# Side-chain changes in a nanobody against acylphosphatase

Target, acylphosphatase: MSYCRATIKCYGLVQGVGYRYYCNRSALAIGLTGWVKNCSDSTVELVVEGKRNNIEIILEELKIGPSSANVTKIDIKWGEYKNEFNGFEVRF

Starting nanobody, numbered sequentially along its chain: QVQLQESGGGSVQAGGSLRLSCVASGSISGIIFMDWYRQAPGKQRELVAGISSNGRTLYGDFVKGRFTISRDNAKNTVYLQMDSLKPEDTAVYYCAALALFGGDTEFVYWGHGTQVTVSS

Backbone model:
Amino acid sequence: MSYCRATIKCYGLVQGVGYRYYCNRSALAIGLTGWVKNCSDSTVELVVEGKRNNIEIILEELKIGPSSANVTKIDIKWGEYKNEFNGFEVRF
Amino acid sequence: QVQLQESGGGSVQAGGSLRLSCVASGSISGIIFMDWYRQAPGKQRELVAGISSNGRTLYGDFVKGRFTISRDNAKNTVYLQMDSLKPEDTAVYYCAALALFGGDTEFVYWGHGTQVTVSS
Repeated sequence: MSYCRATIKCYGLVQGVGYRYYCNRSALAIGLTGWVKNCSDSTVELVVEGKRNNIEIILEELKIGPSSANVTKIDIKWGEYKNEFNGFEVRF
Repeated sequence: QVQLQESGGGSVQAGGSLRLSCVASGSISGIIFMDWYRQAPGKQRELVAGISSNGRTLYGDFVKGRFTISRDNAKNTVYLQMDSLKPEDTAVYYCAALALFGGDTEFVYWGHGTQVTVSS
């Protein structure tokens, strides 16, 4: 199973609804490293590293979100694994 | 504010079972997740299990069916049933809650932790 990196941008009602915490807990459960943050354009951005199939699993979780969220679009850019992160965190 | 109190930790032989409890009190109406994390000395804190306000559950990969999270809404209590315990499960277990207040305000609350020790 090859290791990958993805940059993910989530659109919709995704700030102030517990979405970053949801992303963080999902990533920790699946075994991905990286980070999640709120962006000034009202989106949420993630960078994740791990096995390709695990990133595909979190993408499905990101489409759902907590019940208070409304995710309308997700953009993904695949990249080369860098082993840059030793855990997963919420950035500000 | 939300207060979280863990209980049920202790010492047990490998293969044994423990049941942890986390009681939430205070301004609990805004809680949307109640989760269990653990941290062993020299290791990063990791997610063990979680339950959302709508009943959906989440388990860390290492759990592999050995633990079960459940909720009693009448008591504002979340339980973690831990079976088939292994020495590597030794850690401090923390309850955490994510709460939303005032629409766009997110707060994470942590309990003080309860020690679980599994001897071989």

Every structure and binding effect described here is a computational prediction, not a measurement.

## Isoleucine in place of Arg56, serine in place of Leu100

This mutant is predicted to engage the target far less strongly than the starting design. The binder's Arg56, in CDR2, only skims the target's Glu61 and Ile64, while Leu100, in CDR3, rests against the target's Val17. The mutant cannot be placed reliably on the target. Losing a nonpolar contact is a plausible cause, but either change could be responsible.

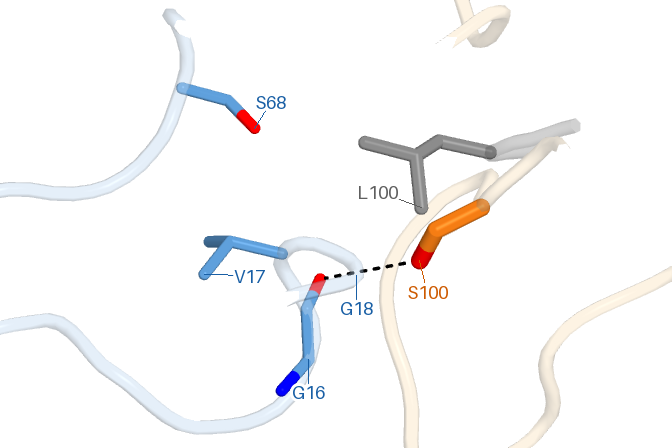
Serine in place of Leu100 near the target's Gly16, Val17, Gly18 and Ser68, with the old side chain gray, the new one orange and target residues blue. Only one of the repeated predictions is pictured each time, with dashes for its possible hydrogen bonds; a bond that most other predictions lack is treated as absent in the text.

## Glycine in place of Asp104

The computed verdict is a probable gain in affinity. Either residue at this CDR3 position only brushes the target's Gly16. The binder's Glu106 gains contact with the target's Tyr21, while the binder's Asp35 loses its hold on that ring and Phe33 leaves the target's Pro66. Glycine may let the loop settle more comfortably, though the contacts give no clear explanation. This mutant becomes the current lead.

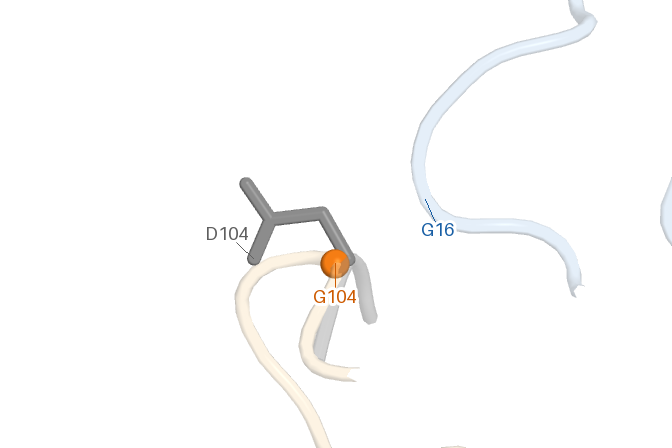
Glycine in place of Asp104, with the target's Gly16.

## Tryptophan in place of Leu58

Once this change is made, the predicted interaction is severely undermined. Leu58, in CDR2, lies against Arg25 and Ala29 on a target helix. Tryptophan keeps both and reaches the target's Tyr22, but the binder's framework residue Leu47 loses contact with Ala29. The large ring may crowd the helix away from the framework.

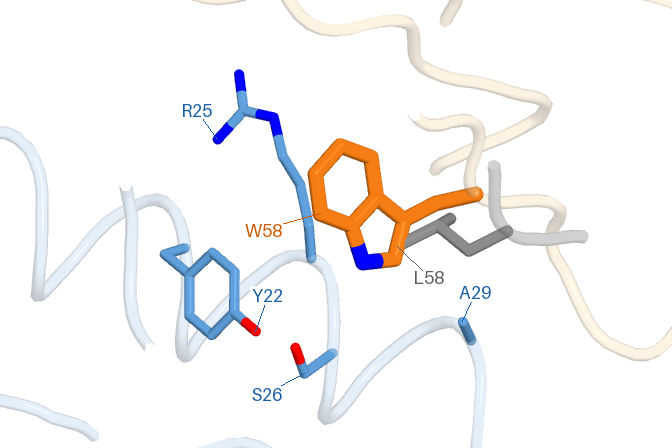
Tryptophan in place of Leu58, with the target's Tyr22, Arg25, Ser26 and Ala29.

## Glutamate in place of Phe33, valine in place of Ile51

The mutant is expected to bind far less strongly than the current lead. Phe33, in CDR1, nestles among the target's Tyr21, Tyr22 and Arg25. Glutamate trades that packing for a salt bridge to Arg25, while either residue at CDR2 position 51 merely grazes the arginine. New contacts elsewhere do not compensate. The missing aromatic ring is the likelier cause, although it is not tested alone.

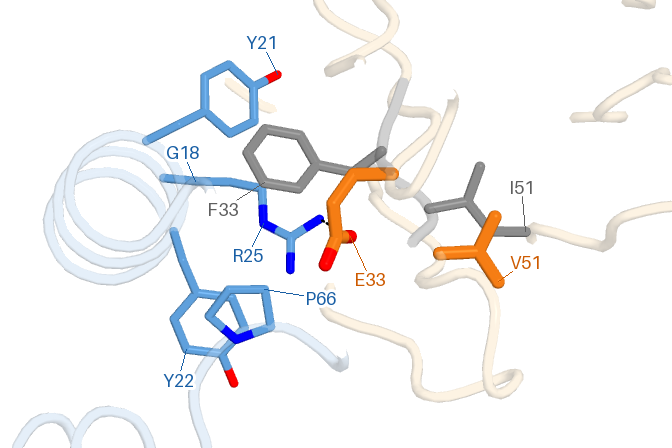
Glutamate in place of Phe33 and valine in place of Ile51, with the target's Tyr21, Tyr22, Arg25 and Pro66.

## Isoleucine in place of Leu100

The prediction here is probably no real difference in affinity. Isoleucine meets the target's Val17 as leucine does, suggesting that either branched aliphatic side chain of this size suits that nonpolar neighbor. The current lead keeps leucine.

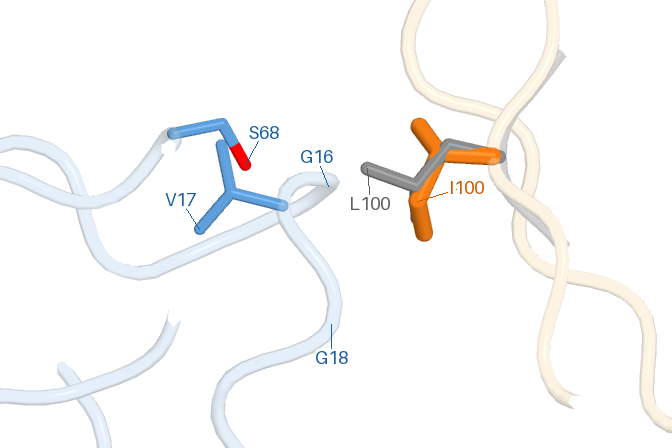
Isoleucine in place of Leu100, with the target's Gly16, Val17, Gly18 and Ser68.

## Aspartate in place of Asn54

With this change, the modelled interaction is strengthened. Asn54, in CDR2, has no lasting contact, and aspartate only just reaches the target's Ser67. Nearby, the binder's Arg56 exchanges a salt bridge to the target's Glu61 for a hydrogen bond to the backbone of the target's Gly65, and the binder's Phe33 regains Pro66. The new charge may act indirectly by orienting Arg56. This mutant becomes the current lead.

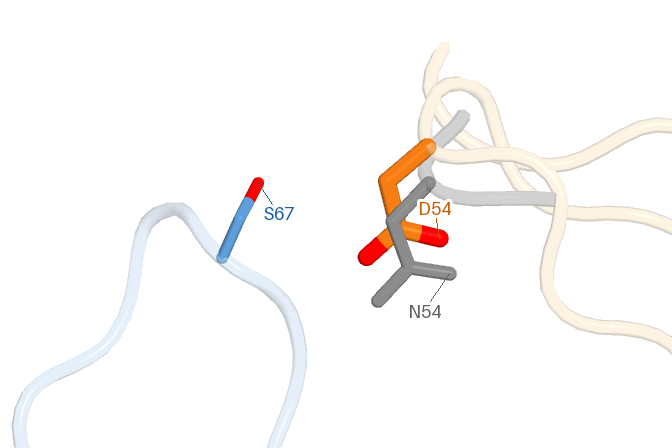
Aspartate in place of Asn54, with the target's Ser67.

## Tyrosine in place of Asp54

This mutant is predicted to engage the target less strongly than the current lead. Tyrosine makes fuller contact with the target's Ser67, but the binder's Arg56 returns from the Gly65 backbone to the target's Glu61, and the binder's Phe33 loses Pro66. The arrangement that accompanies aspartate appears to be worth more than direct contact with the serine.

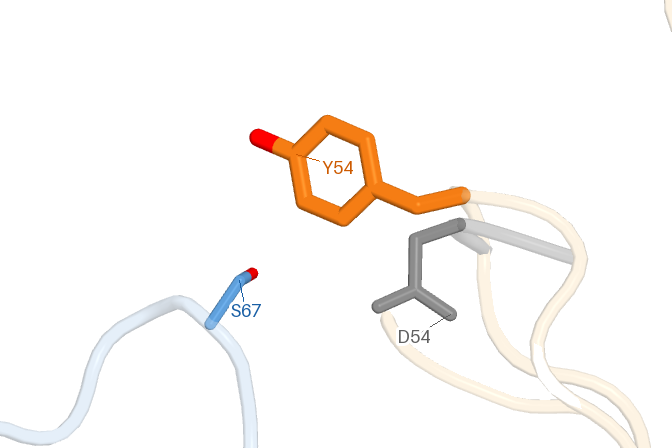
Tyrosine in place of Asp54, with the target's Ser67.

## Aspartate in place of Leu98

The computed result is probably a large loss in affinity. Leu98, in CDR3, leans on the target's Tyr21, and with aspartate no dependable binding arrangement emerges. A carboxylate is costly to strip of water and is probably a poor substitute for a nonpolar group against this ring.

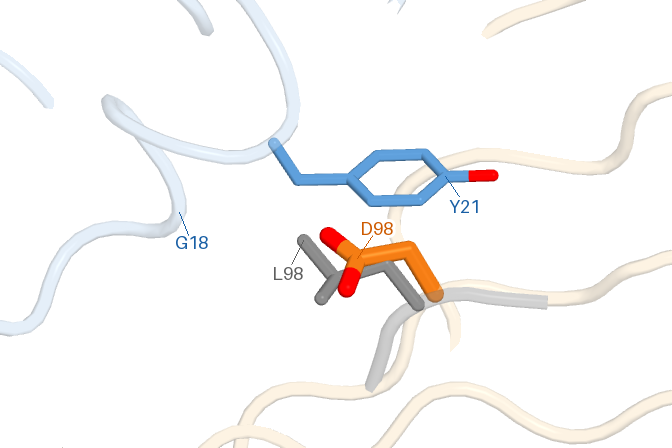
Aspartate in place of Leu98, with the target's Gly18 and Tyr21.

## Aspartate in place of Glu106

Once the change is made, the predicted interaction is weakened. Glu106, in CDR3, lies against the target's Gly16, Gly18 and Tyr21, hydrogen-bonds to the backbone of Val17 and Gly18, and forms a salt bridge with Arg20. Aspartate keeps the backbone bonds and the Gly16 contact but loses the rest. Hydrogen bonds from the binder's Asp35 and Tyr37 to Tyr21 do not make up the difference. The charge is unchanged, so glutamate's extra reach seems to matter.

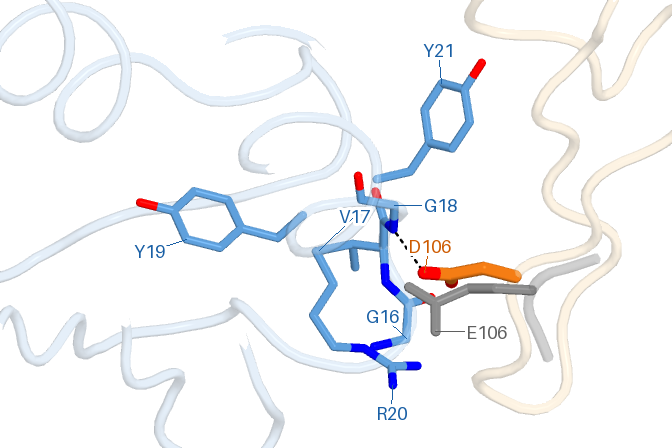
Aspartate in place of Glu106, with the target's Gly16 through Tyr21.

## Leucine in place of Ile32, valine in place of Leu58

The mutant is expected to hold the target less strongly than the current lead. At CDR1 position 32, both side chains only skim the target loops around Val17 and Pro66. Valine at binder position 58 reduces firm contact with the target's Arg25 to a graze. It may be too short, though the two changes cannot be separated.

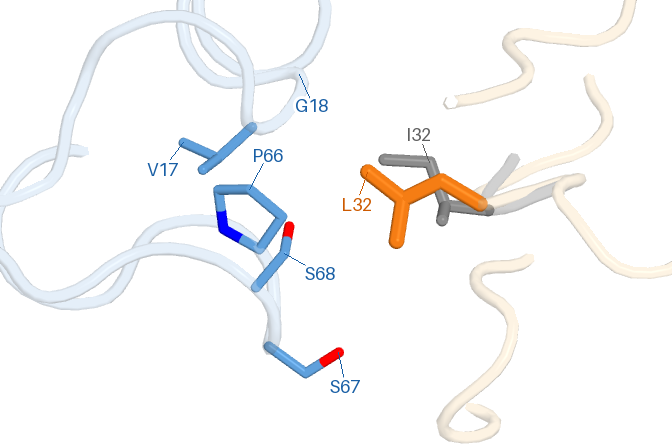
Leucine in place of Ile32, with the target's Val17, Gly18, Pro66, Ser67 and Ser68.

## Aspartate in place of Ser53, valine in place of Leu98

The prediction is a probable gain in affinity. Ser53, in CDR2, has no persistent partner, while aspartate lightly touches the target's Ser67. Valine preserves leucine's nonpolar contact with the target's Tyr21, and the binder's Glu106 loses its hydrogen bond to the Val17 backbone. These contacts neither explain the gain nor assign it to one change. Both are carried into the current lead.

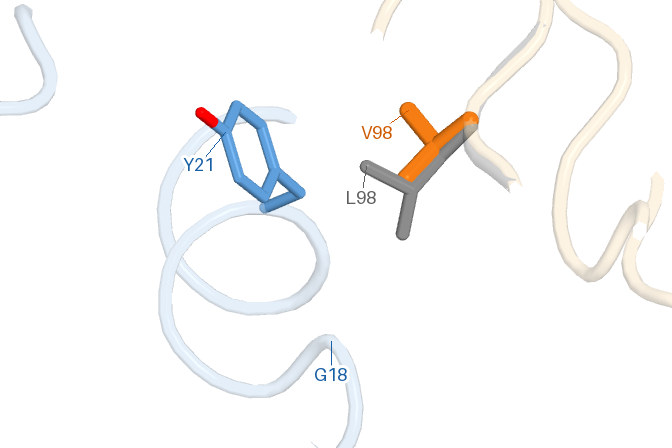
Valine in place of Leu98, with the target's Gly18 and Tyr21.

## Tyrosine in place of Leu100

With this change, the modelled interaction is badly undermined. Leucine sits against the target's Val17, whereas tyrosine lies on Gly16 instead. The binder's Arg56 gains a hydrogen bond to the target's Tyr22, and Glu106 recovers its bond to the Val17 backbone, without offsetting the loss. The ring apparently cannot reproduce the fit of leucine or isoleucine.

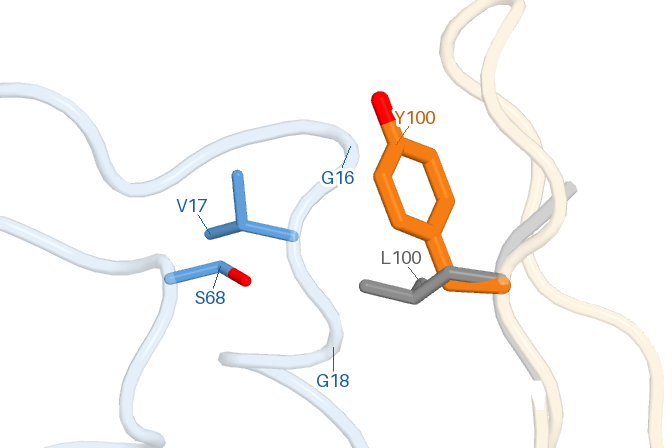
Tyrosine in place of Leu100, with the target's Gly16, Val17, Gly18 and Ser68.

## Threonine in place of Asp35, phenylalanine in place of Leu100

This mutant is predicted to bind far less strongly than the current lead. Its position on the target is too uncertain to assign contacts. Threonine removes the CDR1 charge that pairs with the target's Arg25, and phenylalanine puts a ring where leucine meets the target's Val17. Either could account for the loss.

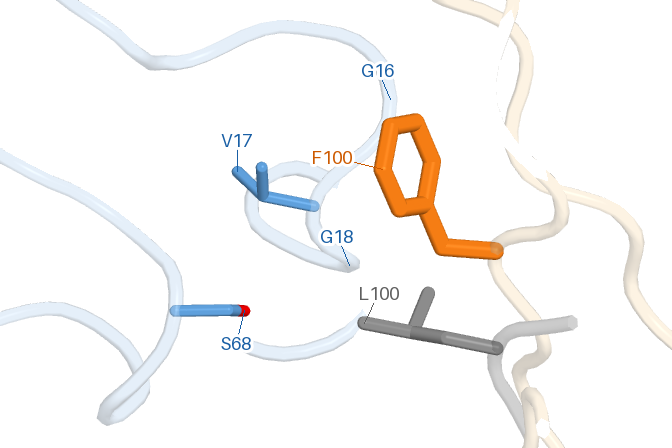
Phenylalanine in place of Leu100, with the target's Gly16, Val17, Gly18 and Ser68.

## Phenylalanine in place of Leu58

The computed verdict is probably a steep fall in affinity. Leucine rests on the target's Arg25, while phenylalanine also covers Tyr22, Ser26 and Ala29. However, the binder's framework residue Asp61 loses its backbone-to-backbone hydrogen bond with Ala29. As with tryptophan, broader contact seems to come at the expense of the framework's fit against the helix.

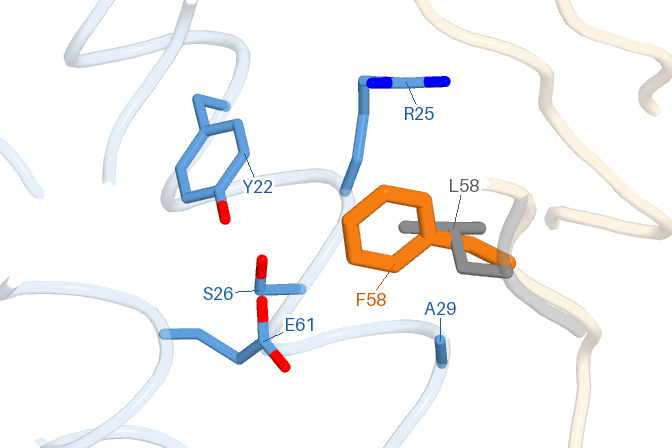
Phenylalanine in place of Leu58, with the target's Tyr22, Arg25, Ser26 and Ala29.

## Glycine in place of Ile32, serine in place of Asp54

Once these changes are made, the predicted interaction is greatly weakened. Glycine loses the light contact with the target's Val17 and Gly18, and serine loses that with Ser67. The binder's Arg56 again abandons Gly65 for the target's Glu61, while the binder's Leu47 and Asp61 let go of the target's Leu28 and Ala29, respectively. Peripheral residues may thus help position the whole interface, though neither change can be singled out.

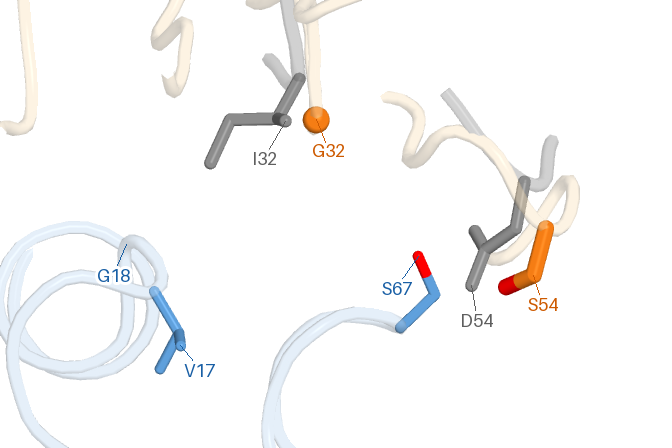
Glycine in place of Ile32 and serine in place of Asp54, with the target's Val17, Gly18 and Ser67.

## Histidine in place of Asp54, serine in place of Gly104

The mutant is expected to engage the target much less strongly than the current lead. Both new residues make firmer contact than the old, histidine with the target's Ser67 and serine with its Gly16. Yet the binder's Arg56 once more swaps the Gly65 backbone for the target's Glu61. That shift, lost flexibility in CDR3, or both may be responsible.

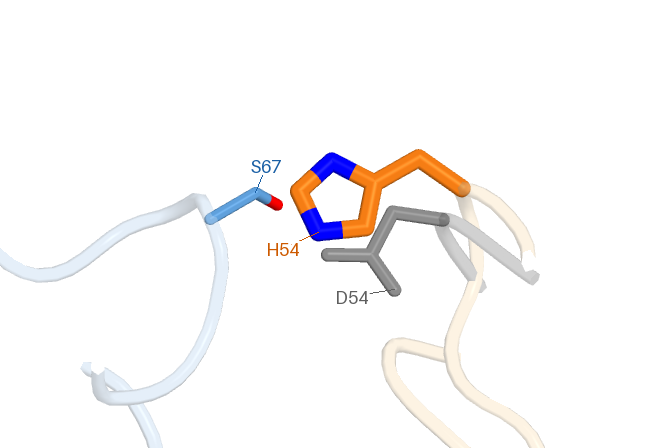
Histidine in place of Asp54, with the target's Ser67.

## Alanine in place of Ser52, asparagine in place of Asp53

The prediction is probably no real change in affinity. Before and after, these CDR2 positions only graze the target, position 52 at Arg25 and position 53 at Ser67. Unless the effects cancel, neither the hydroxyl nor the charge is essential. The current lead is retained.

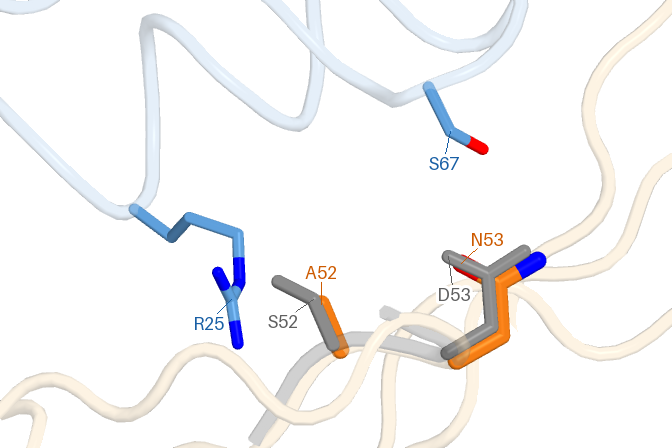
Alanine in place of Ser52 and asparagine in place of Asp53, with the target's Arg25 and Ser67.

## Glutamine in place of Tyr59

With this change, the modelled interaction is preserved much as in the current lead. Both residues at this CDR2 position make only glancing contact with the target's Ala29, so the ring probably contributes little. The binder's Asp35 gains some packing against the target's Arg25, without evident benefit. Tyrosine stays.

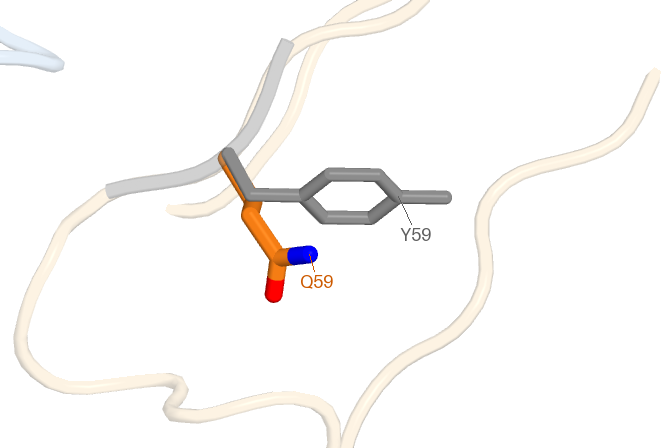
Glutamine in place of Tyr59, with no target residue close enough to be drawn.

## Valine in place of Ile32, tyrosine in place of Leu58

This mutant is predicted to bind far less strongly than the current lead. Valine brushes the target's Ser68 instead of Val17 and Gly18. Tyrosine keeps leucine's contact with the target's Arg25 and adds a hydrogen bond to Tyr22, but the binder's Asp61 loses its backbone bond to Ala29. The resemblance to phenylalanine at position 58 implicates the ring, although valine may contribute.

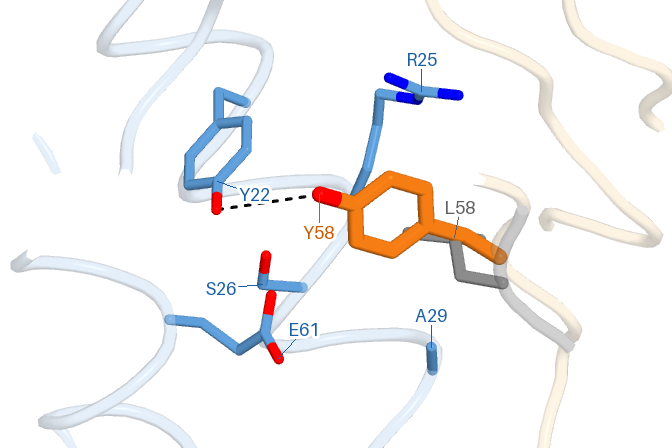
Tyrosine in place of Leu58, with the target's Tyr22, Arg25, Ser26 and Ala29.

## The resulting design

The best design carries aspartate in place of both Ser53 and Asn54, valine in place of Leu98 and glycine in place of Asp104. It is predicted to bind far more strongly than the starting nanobody, and its interface is modelled with confidence.

Final sequence: QVQLQESGGGSVQAGGSLRLSCVASGSISGIIFMDWYRQAPGKQRELVAGISDDGRTLYGDFVKGRFTISRDNAKNTVYLQMDSLKPEDTAVYYCAAVALFGGGTEFVYWGHGTQVTVSS

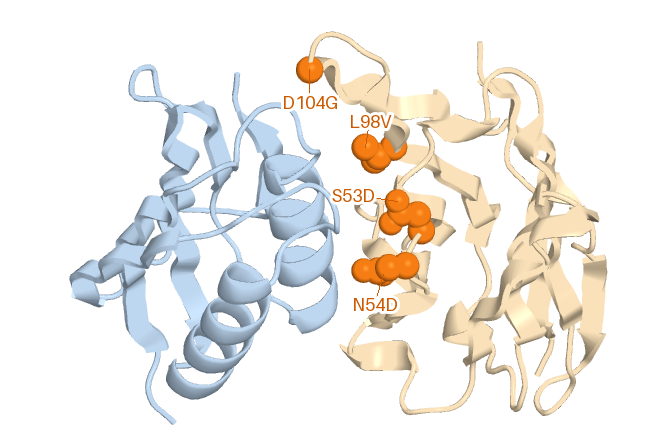
The whole final complex, with the target pale blue, the binder pale orange and the side chains that differ from the start as orange spheres.

## What the predictions favor against acylphosphatase

The predictions favor nonpolar cover for the target's Tyr21, supplied by the binder's Phe33, Val98 and Val108, with the phenylalanine also meeting Tyr22, Arg25 and Pro66. Binder position 100 suits leucine or isoleucine against the target's Val17. Along the target helix, the binder's Leu58 rests on Arg25 and appears to leave room for its framework residues Tyr37, Leu47 and Asp61 to meet Leu28 and Ala29.

The favored designs pair the target's arginines with acids: the binder's Asp35 with Arg25, and Glu106, which also bonds to the Gly18 backbone, with Arg20. At the edges of the interface, they have glycine at binder position 104 and aspartate at 54, the latter accompanied by a hydrogen bond from Arg56 to the target's Gly65 backbone. Binder positions 52, 53 and 59 appear more tolerant.

The predictions disfavor aromatic rings at binder positions 58 and 100, aspartate at 98, a shorter acid at 106 and, less certainly, an acid replacing Phe33. They also discourage adding local contact at the expense of the backbone hydrogen bonds to the target's Ala29 and Gly65.